Side-chain edits in an antibody Fv directed at an HMA domain

The target was a protein containing a heavy-metal-associated (HMA) domain, and the sequence used may represent just one domain of it. The binding site covered one face of a helix, the neighboring strands and the adjoining loops.

Target sequence: MEHIEIRIDGMSCGGCVASVTRALQAVDGVKTVSVTLDPPQARVDFDAADTDAAEIERAVEDAGYDVIR

Starting Fv: VH: QVQLVESGGGVVRPGRSLRLSCAASGFSFSSFAMNWVRQAPGKGLEWVAYISYDGGDKYYRDSVKGRFTISRDDSKNTLYLQMNSLRTEDTAVYYCARGQEVYVSDDEFVVFMDVWGLGTTVTVSS VL: DIVMTQSPLSLSVTPGEPASISCRSSQSVVASNGINALDWYLQKPGHSPQLLIYLGSNRFSGVPDRFSGSGSGTEYTLKISRVEAEDVGVYYCMQSLQTPYTFGQGTKLEIK

A model of the two together, with the target as the first chain:
């Protein structure tokens, strides 16, 4: 079980938290997700056999938000 | 500087009404859920009411349902608590608190309260 | 309603020593996706409450790392590894799994 914290830009409304949560929960191998608006980030636990940080970050970007590296 | 400032407290007789206001500054008010939490003299914290960021969901503790109404005016960055039919057991310091919603599913979330106001005192006595 | 029971209700600690506060819920406060809907707040004398720990174990911004939260299900613990004078106040746990949101009765921490 691996963990990542993803800093997110463009998450400016309460509905954004729900959208990012839904997008990340849909990624195969993601186990737990918590998304906060302040600080704007997602905390993700995942199975490295099924996914990786890059796929998880792409899911955030595909949902319409920028990942801050 | 993120800040919440309550006002509108006072001393009133049972059965009367008060309206509390909570002025928000330093953050995007319309993005966050809001709560009212009260504390009777010498007692612990008691959650009173919640309103979602868009105003679509409102929840109350049973003892205030039908008497209190939580509302928000995002154009004024202000949270309100309308308190009708006040009782002596409503005597407390009332805090407003900013809530962050963390989603479990599309329609299920949990909340933590990360910014608290200074409080305003409501005394209901005959 | 989910009842939150704290123990001890009062705690007197020598500066530099550890402190531990427990919070027990009348039913599990773990959400269906595994999130612990349990937070810890501190109310210092004469002040408003402030968030310390959210969602079981996450330390809020600016909270010293001597504070930690742990637990799951119905049993949660706040630990202070080395108590300082500024830690004096009343500590509350709160569940947000379901309304009404409910607090524990509070634990008053004092310095010996």

Residues were numbered sequentially along each chain, not by an antibody scheme. All structures and binding changes were computed predictions, not measurements. Each mutant was built on and compared with the best design so far, termed the template.

Heavy-chain S31D replaced a CDR-H1 serine that hydrogen-bonded to the backbone of target S12 and lay against C13. With this edit in place, predicted binding fell. The aspartate touched target C13 and L37 but lost the hydrogen bond, suggesting that a charged side chain suited this uncharged patch poorly.

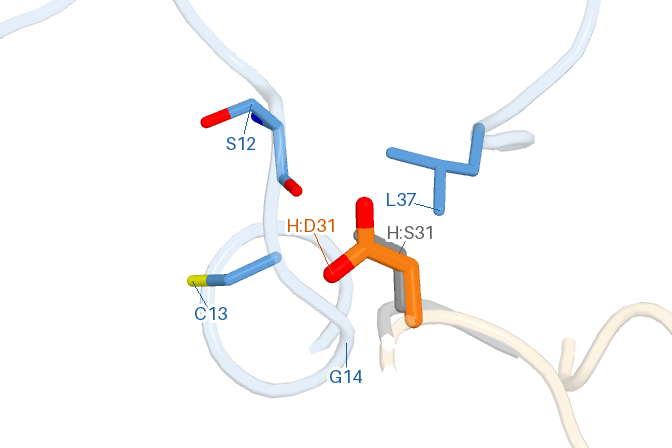
Heavy-chain S31D near target S12, C13, G14 and L37, with the old side chain gray, the new one orange and target residues blue. Only one of the repeated predictions is pictured each time, with dashes for its possible hydrogen bonds; the text counts only contacts that most of the models share.

Heavy-chain E101G and F112Y altered two CDR-H3 residues, a glutamate that grazed target V17 and V35 and a phenylalanine that rested on T36. Introduced together, they gave a severely compromised predicted affinity. No reliable bound structure emerged, and either glycine's flexibility or the added hydroxyl could have been responsible.

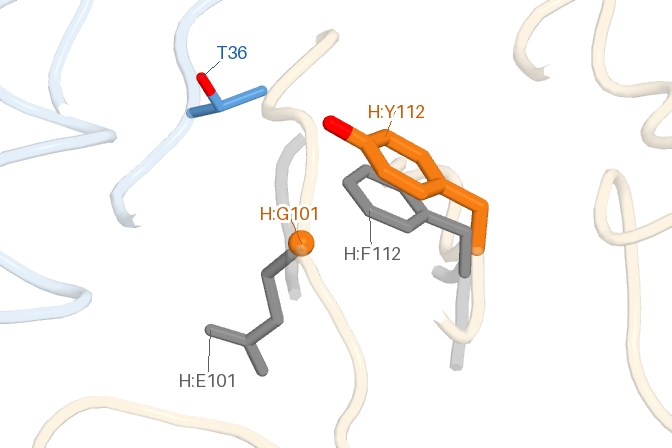
Heavy-chain E101G and F112Y with target T36.

Heavy-chain D106P and D114S removed two CDR-H3 aspartates, the first salt-bridged to target R22 and the second close to the like charge of target D38. Relative to the template, the pair seemed to strongly disfavor modelled complex formation. The Fv could not be placed with confidence. Any relief of repulsion may have been outweighed by losing the salt bridge or by proline's backbone constraint.

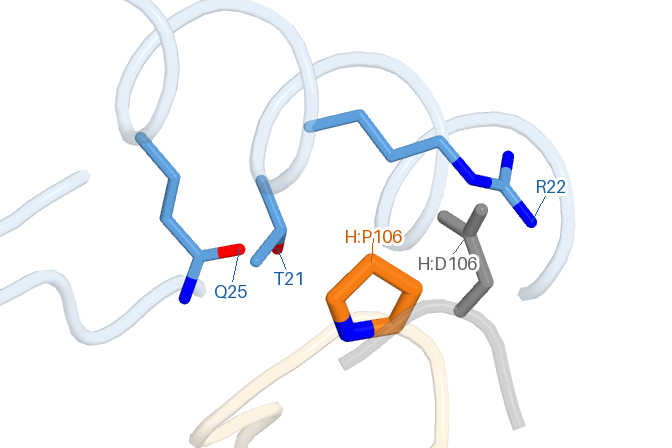
Heavy-chain D106P with target T21, R22 and Q25.

Heavy-chain Y53L and Y103L exchanged two tyrosines. In CDR-H2, Y53 covered target G14 and G15 and hydrogen-bonded to the G15 backbone, while Y103 in CDR-H3 lay across target helix residues V17, A18 and T21. With both leucines in place, predicted binding fell sharply. The binding geometry was uncertain, but this surface plausibly needed a broad ring at one or both positions.

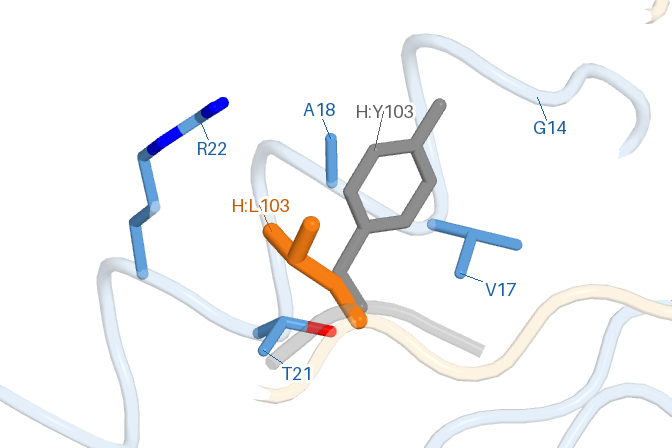
Heavy-chain Y103L with target G14, V17, A18, T21 and R22.

Heavy-chain F32V shortened a CDR-H1 residue that packed against target L37 and D38, and light-chain Y54L replaced a framework tyrosine that skimmed target T36. The resulting computed affinity was greatly reduced. No dependable complex was obtained. Loss of the phenylalanine's packing was a plausible cause, although neither edit was tested alone.

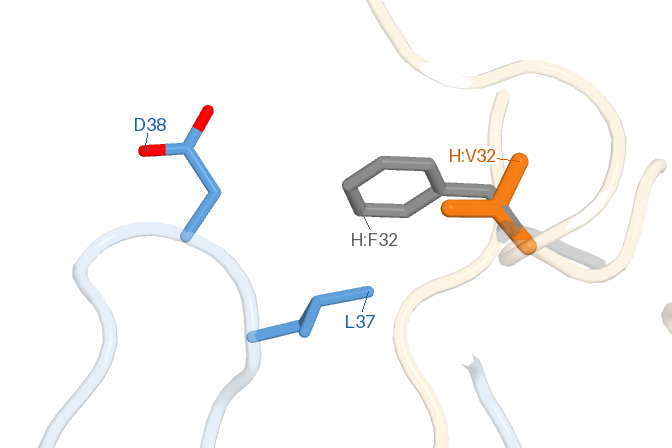
Heavy-chain F32V overlaid on the template's pose, with target L37 and D38.

Heavy-chain D106E lengthened the acidic side chain paired with target R22 by one methylene group. The edit was predicted to disfavor complex formation. The glutamate kept no stable contact with the target, implying that the salt bridge depended on reach and geometry as well as charge.

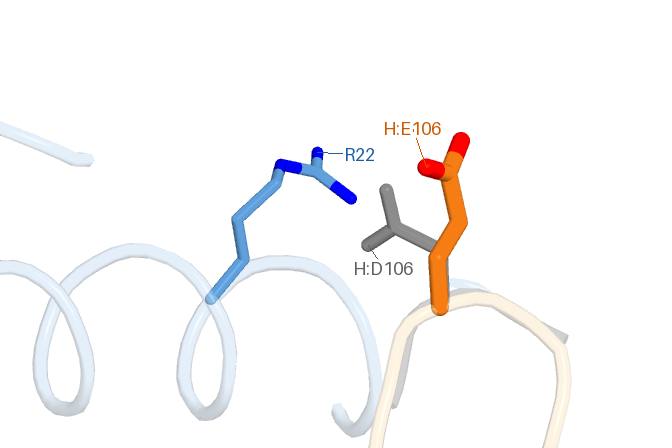
Heavy-chain D106E with target R22.

Light-chain N58I replaced a CDR-L2 asparagine that hydrogen-bonded to target R43. With isoleucine in place, predicted binding rose, and this mutant became the template. The new side chain packed against R43. Arginine carries a long aliphatic stem, and nonpolar contact with it may have been worth more than a hydrogen bond for which water could compete.

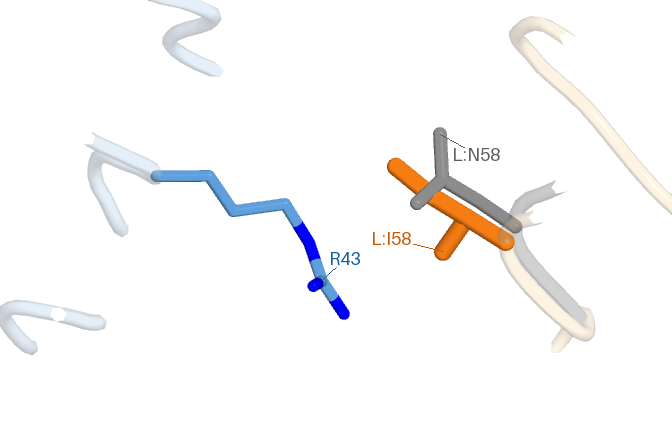
Light-chain N58I with target R43.

Heavy-chain D106Q neutralized the partner of target R22 and was combined with light-chain Y54L, at the tyrosine bordering target T36. Introduced into the binder, these edits gave a far weaker predicted affinity. Neither new residue held a target contact, and heavy-chain Y53 lost its hydrogen bond to the target G15 backbone. The disturbance therefore appeared to spread beyond the edited positions.

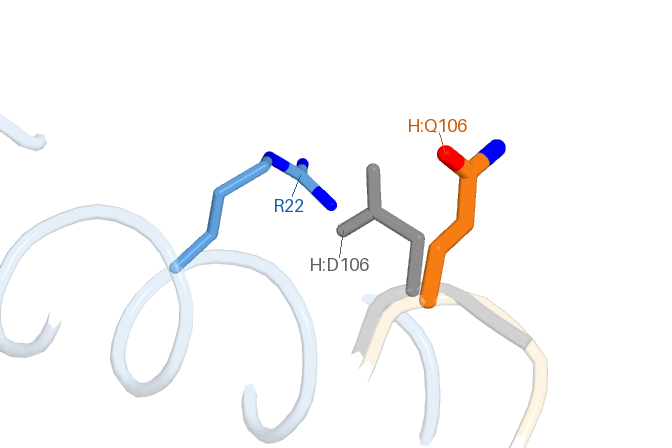
Heavy-chain D106Q with target R22.

Heavy-chain V102F enlarged a CDR-H3 valine seated on target S34, while light-chain I35T replaced a CDR-L1 isoleucine that brushed target V33 and S34. Relative to the template, the pair seemed to heavily disfavor computed complex formation. No trustworthy orientation was found. Crowding by the ring, or reduced nonpolar surface beside the same strand, could have explained the loss.

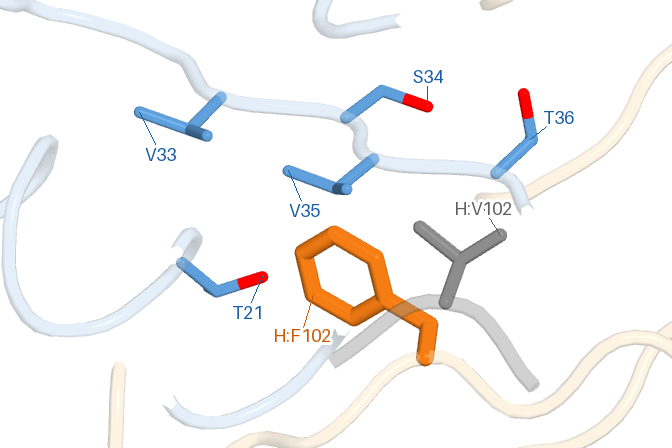
Heavy-chain V102F with target T21 and V33 to T36.

Heavy-chain Q100H and F112Y changed a CDR-H3 glutamine, which hydrogen-bonded to the backbone of target L37 and D38 and leaned on D38, and the phenylalanine on target T36. With both in place, predicted binding dropped steeply. The new contacts could not be assigned. A rigid histidine ring may have been unable to reproduce the amide's hydrogen bonds, though the tyrosine could also have contributed.

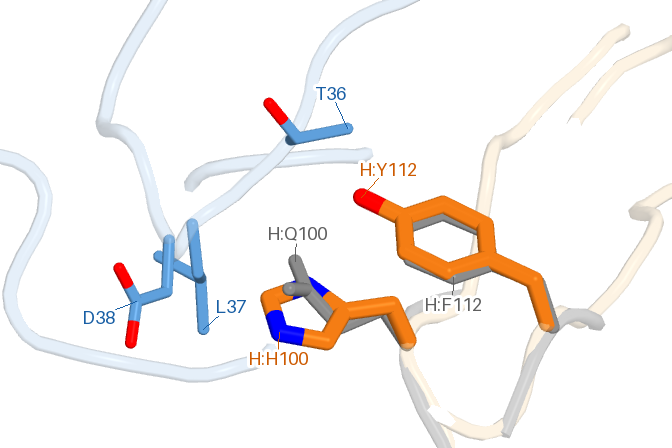
Heavy-chain Q100H and F112Y overlaid on the template's pose, with target T36, L37 and D38.

Heavy-chain Q100H, at the same backbone-binding glutamine, was next paired with light-chain L55S, at a CDR-L2 leucine in marginal contact with target S34. The expected affinity was severely compromised, and the bound arrangement remained unresolved. Both mutants carrying histidine had thus fared poorly, which suggested a need for the glutamine without isolating it.

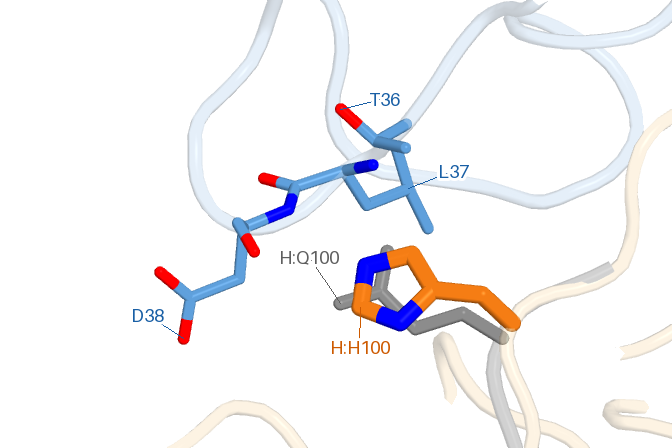
Heavy-chain Q100H with target T36, L37 and D38.

Heavy-chain A33G trimmed a CDR-H1 residue without persistent target contact, and light-chain I35L reshaped the side chain that brushed target V33 and S34. The pair was predicted to favor complex formation, and both edits entered the template. The leucine settled against S34, whereas the glycine still made no lasting contact. A closer fit to the strand was a likely contributor, but an indirect effect of the glycine could not be excluded.

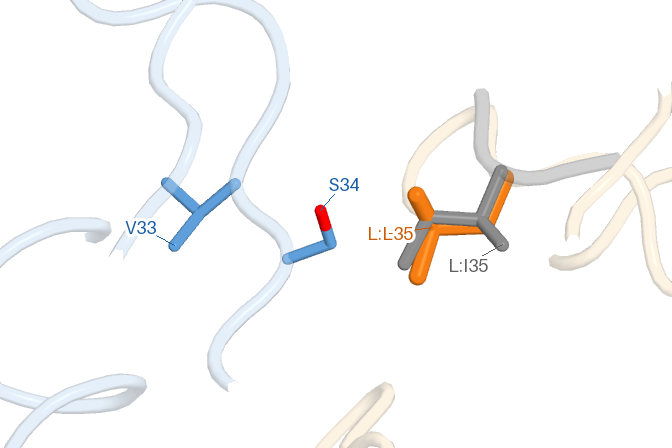
Light-chain I35L with target V33 and S34.

Heavy-chain S31G removed the serine hydroxyl at the position hydrogen-bonded to the target S12 backbone, and heavy-chain F109Y altered a CDR-H3 residue that did not engage the target. With these edits in place, predicted binding rose, and both were carried forward. The glycine lightly touched target S12, C13, G14 and L37, while the tyrosine remained unengaged. Glycine may have accommodated the target loop more easily than serine or the larger, charged aspartate, although the gain could not be assigned to either edit.

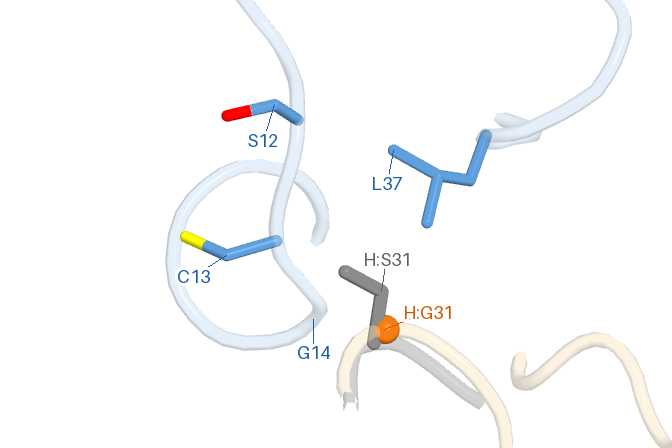
Heavy-chain S31G with target S12, C13, G14 and L37.

Heavy-chain G56S in CDR-H2 and S105N in CDR-H3 changed residues lacking stable target contacts. Introduced together, they gave a predicted affinity that was roughly conserved, and the template was retained. Neither new side chain engaged the target, consistent with the neutral result.

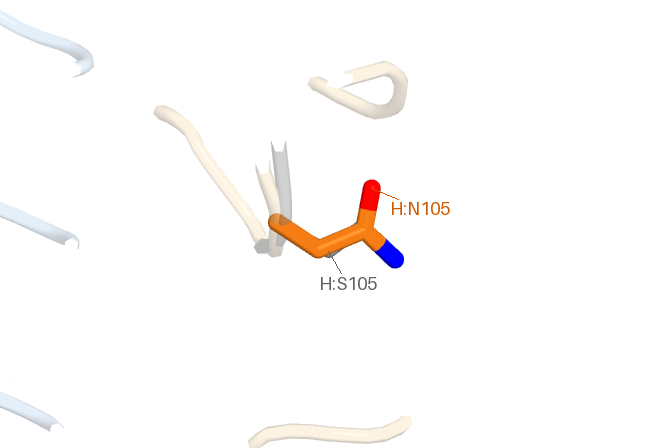
Heavy-chain S105N, with no target residue near enough to draw.

Heavy-chain D106T and F112D replaced the aspartate bridged to target R22 and the ring resting on target T36. Relative to the template, they seemed to strongly disfavor modelled complex formation. The threonine only grazed R22, and the new aspartate held no target contact. Heavy-chain Q100 gained packing against target T36, apparently too little to offset the lost salt bridge and aromatic contact.

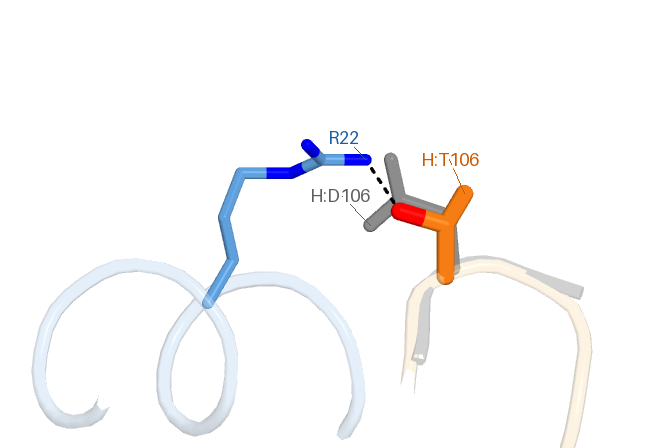
Heavy-chain D106T with target R22.

Heavy-chain V102M lengthened the residue on target S34, and light-chain I58D put a charge in place of the isoleucine against target R43. With both in place, predicted binding fell sharply. The methionine packed against target T36 instead of S34, while the aspartate kept contact with R43 and added a salt bridge. Lost packing at S34 or the cost of desolvating the carboxylate may have outweighed that bridge, but the contacts did not settle the cause.

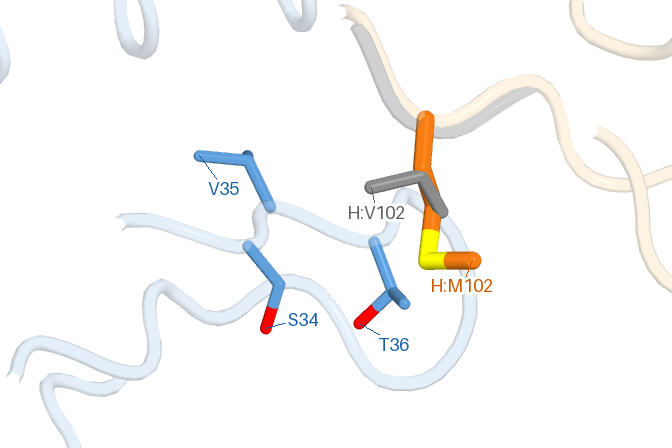
Heavy-chain V102M with target S34, V35 and T36.

Light-chain F60N replaced a CDR-L2 phenylalanine with no sustained target contact. The edit left the computed affinity essentially unchanged and was not adopted. The asparagine likewise stayed clear of the target, suggesting that this position contributed little to the interface.

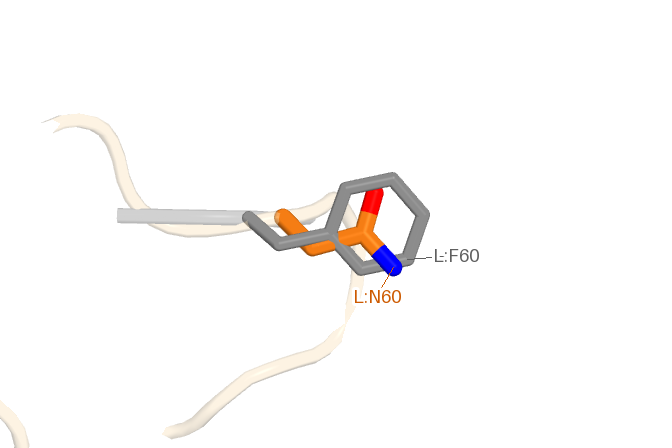
Light-chain F60N, with no target residue near enough to draw.

The best design overall carried heavy-chain S31G, A33G and F109Y together with light-chain I35L and N58I. Its predicted binding was far better than that of the starting Fv, and its interface was modelled with confidence.

Final Fv: VH: QVQLVESGGGVVRPGRSLRLSCAASGFSFSGFGMNWVRQAPGKGLEWVAYISYDGGDKYYRDSVKGRFTISRDDSKNTLYLQMNSLRTEDTAVYYCARGQEVYVSDDEYVVFMDVWGLGTTVTVSS VL: DIVMTQSPLSLSVTPGEPASISCRSSQSVVASNGLNALDWYLQKPGHSPQLLIYLGSIRFSGVPDRFSGSGSGTEYTLKISRVEAEDVGVYYCMQSLQTPYTFGQGTKLEIK

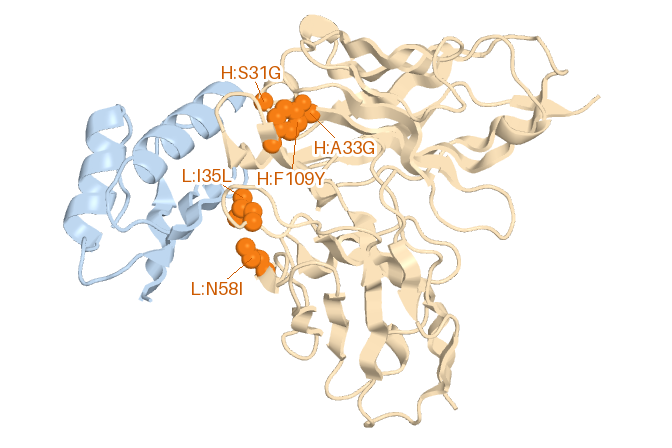
The final complex, with the target pale blue, the binder pale orange and side chains differing from the start as orange spheres.

Taken together, the predictions favored preserving the heavy-chain core of the interface. Its polar anchors were D106 and R98, salt-bridged to target R22 and D38 respectively, Q100 on the backbone of target L37 and D38, and the V104 backbone on target Q25. Aromatic heavy-chain residues supplied much of the packing, with F32 on target L37 and D38, Y53 at target G14 and G15, Y103 across the helix and F112 on target T36, while the compact V102 sat on target S34. The preference for a short acidic side chain at heavy-chain 106 was supported by a single edit. Evidence for the other core positions came from paired edits, and R98 and V104 were never varied.

Around that core, the predictions favored aliphatic light-chain residues, namely isoleucine at 58 against target R43 and, less certainly, leucine at 35 against target S34, along with a small, uncharged residue at heavy-chain 31. They argued against placing aspartate at that position or altering heavy-chain D106 and, more tentatively, against replacing the core aromatics or Q100, enlarging V102, or trading nonpolar packing against target R43 for a charge pair.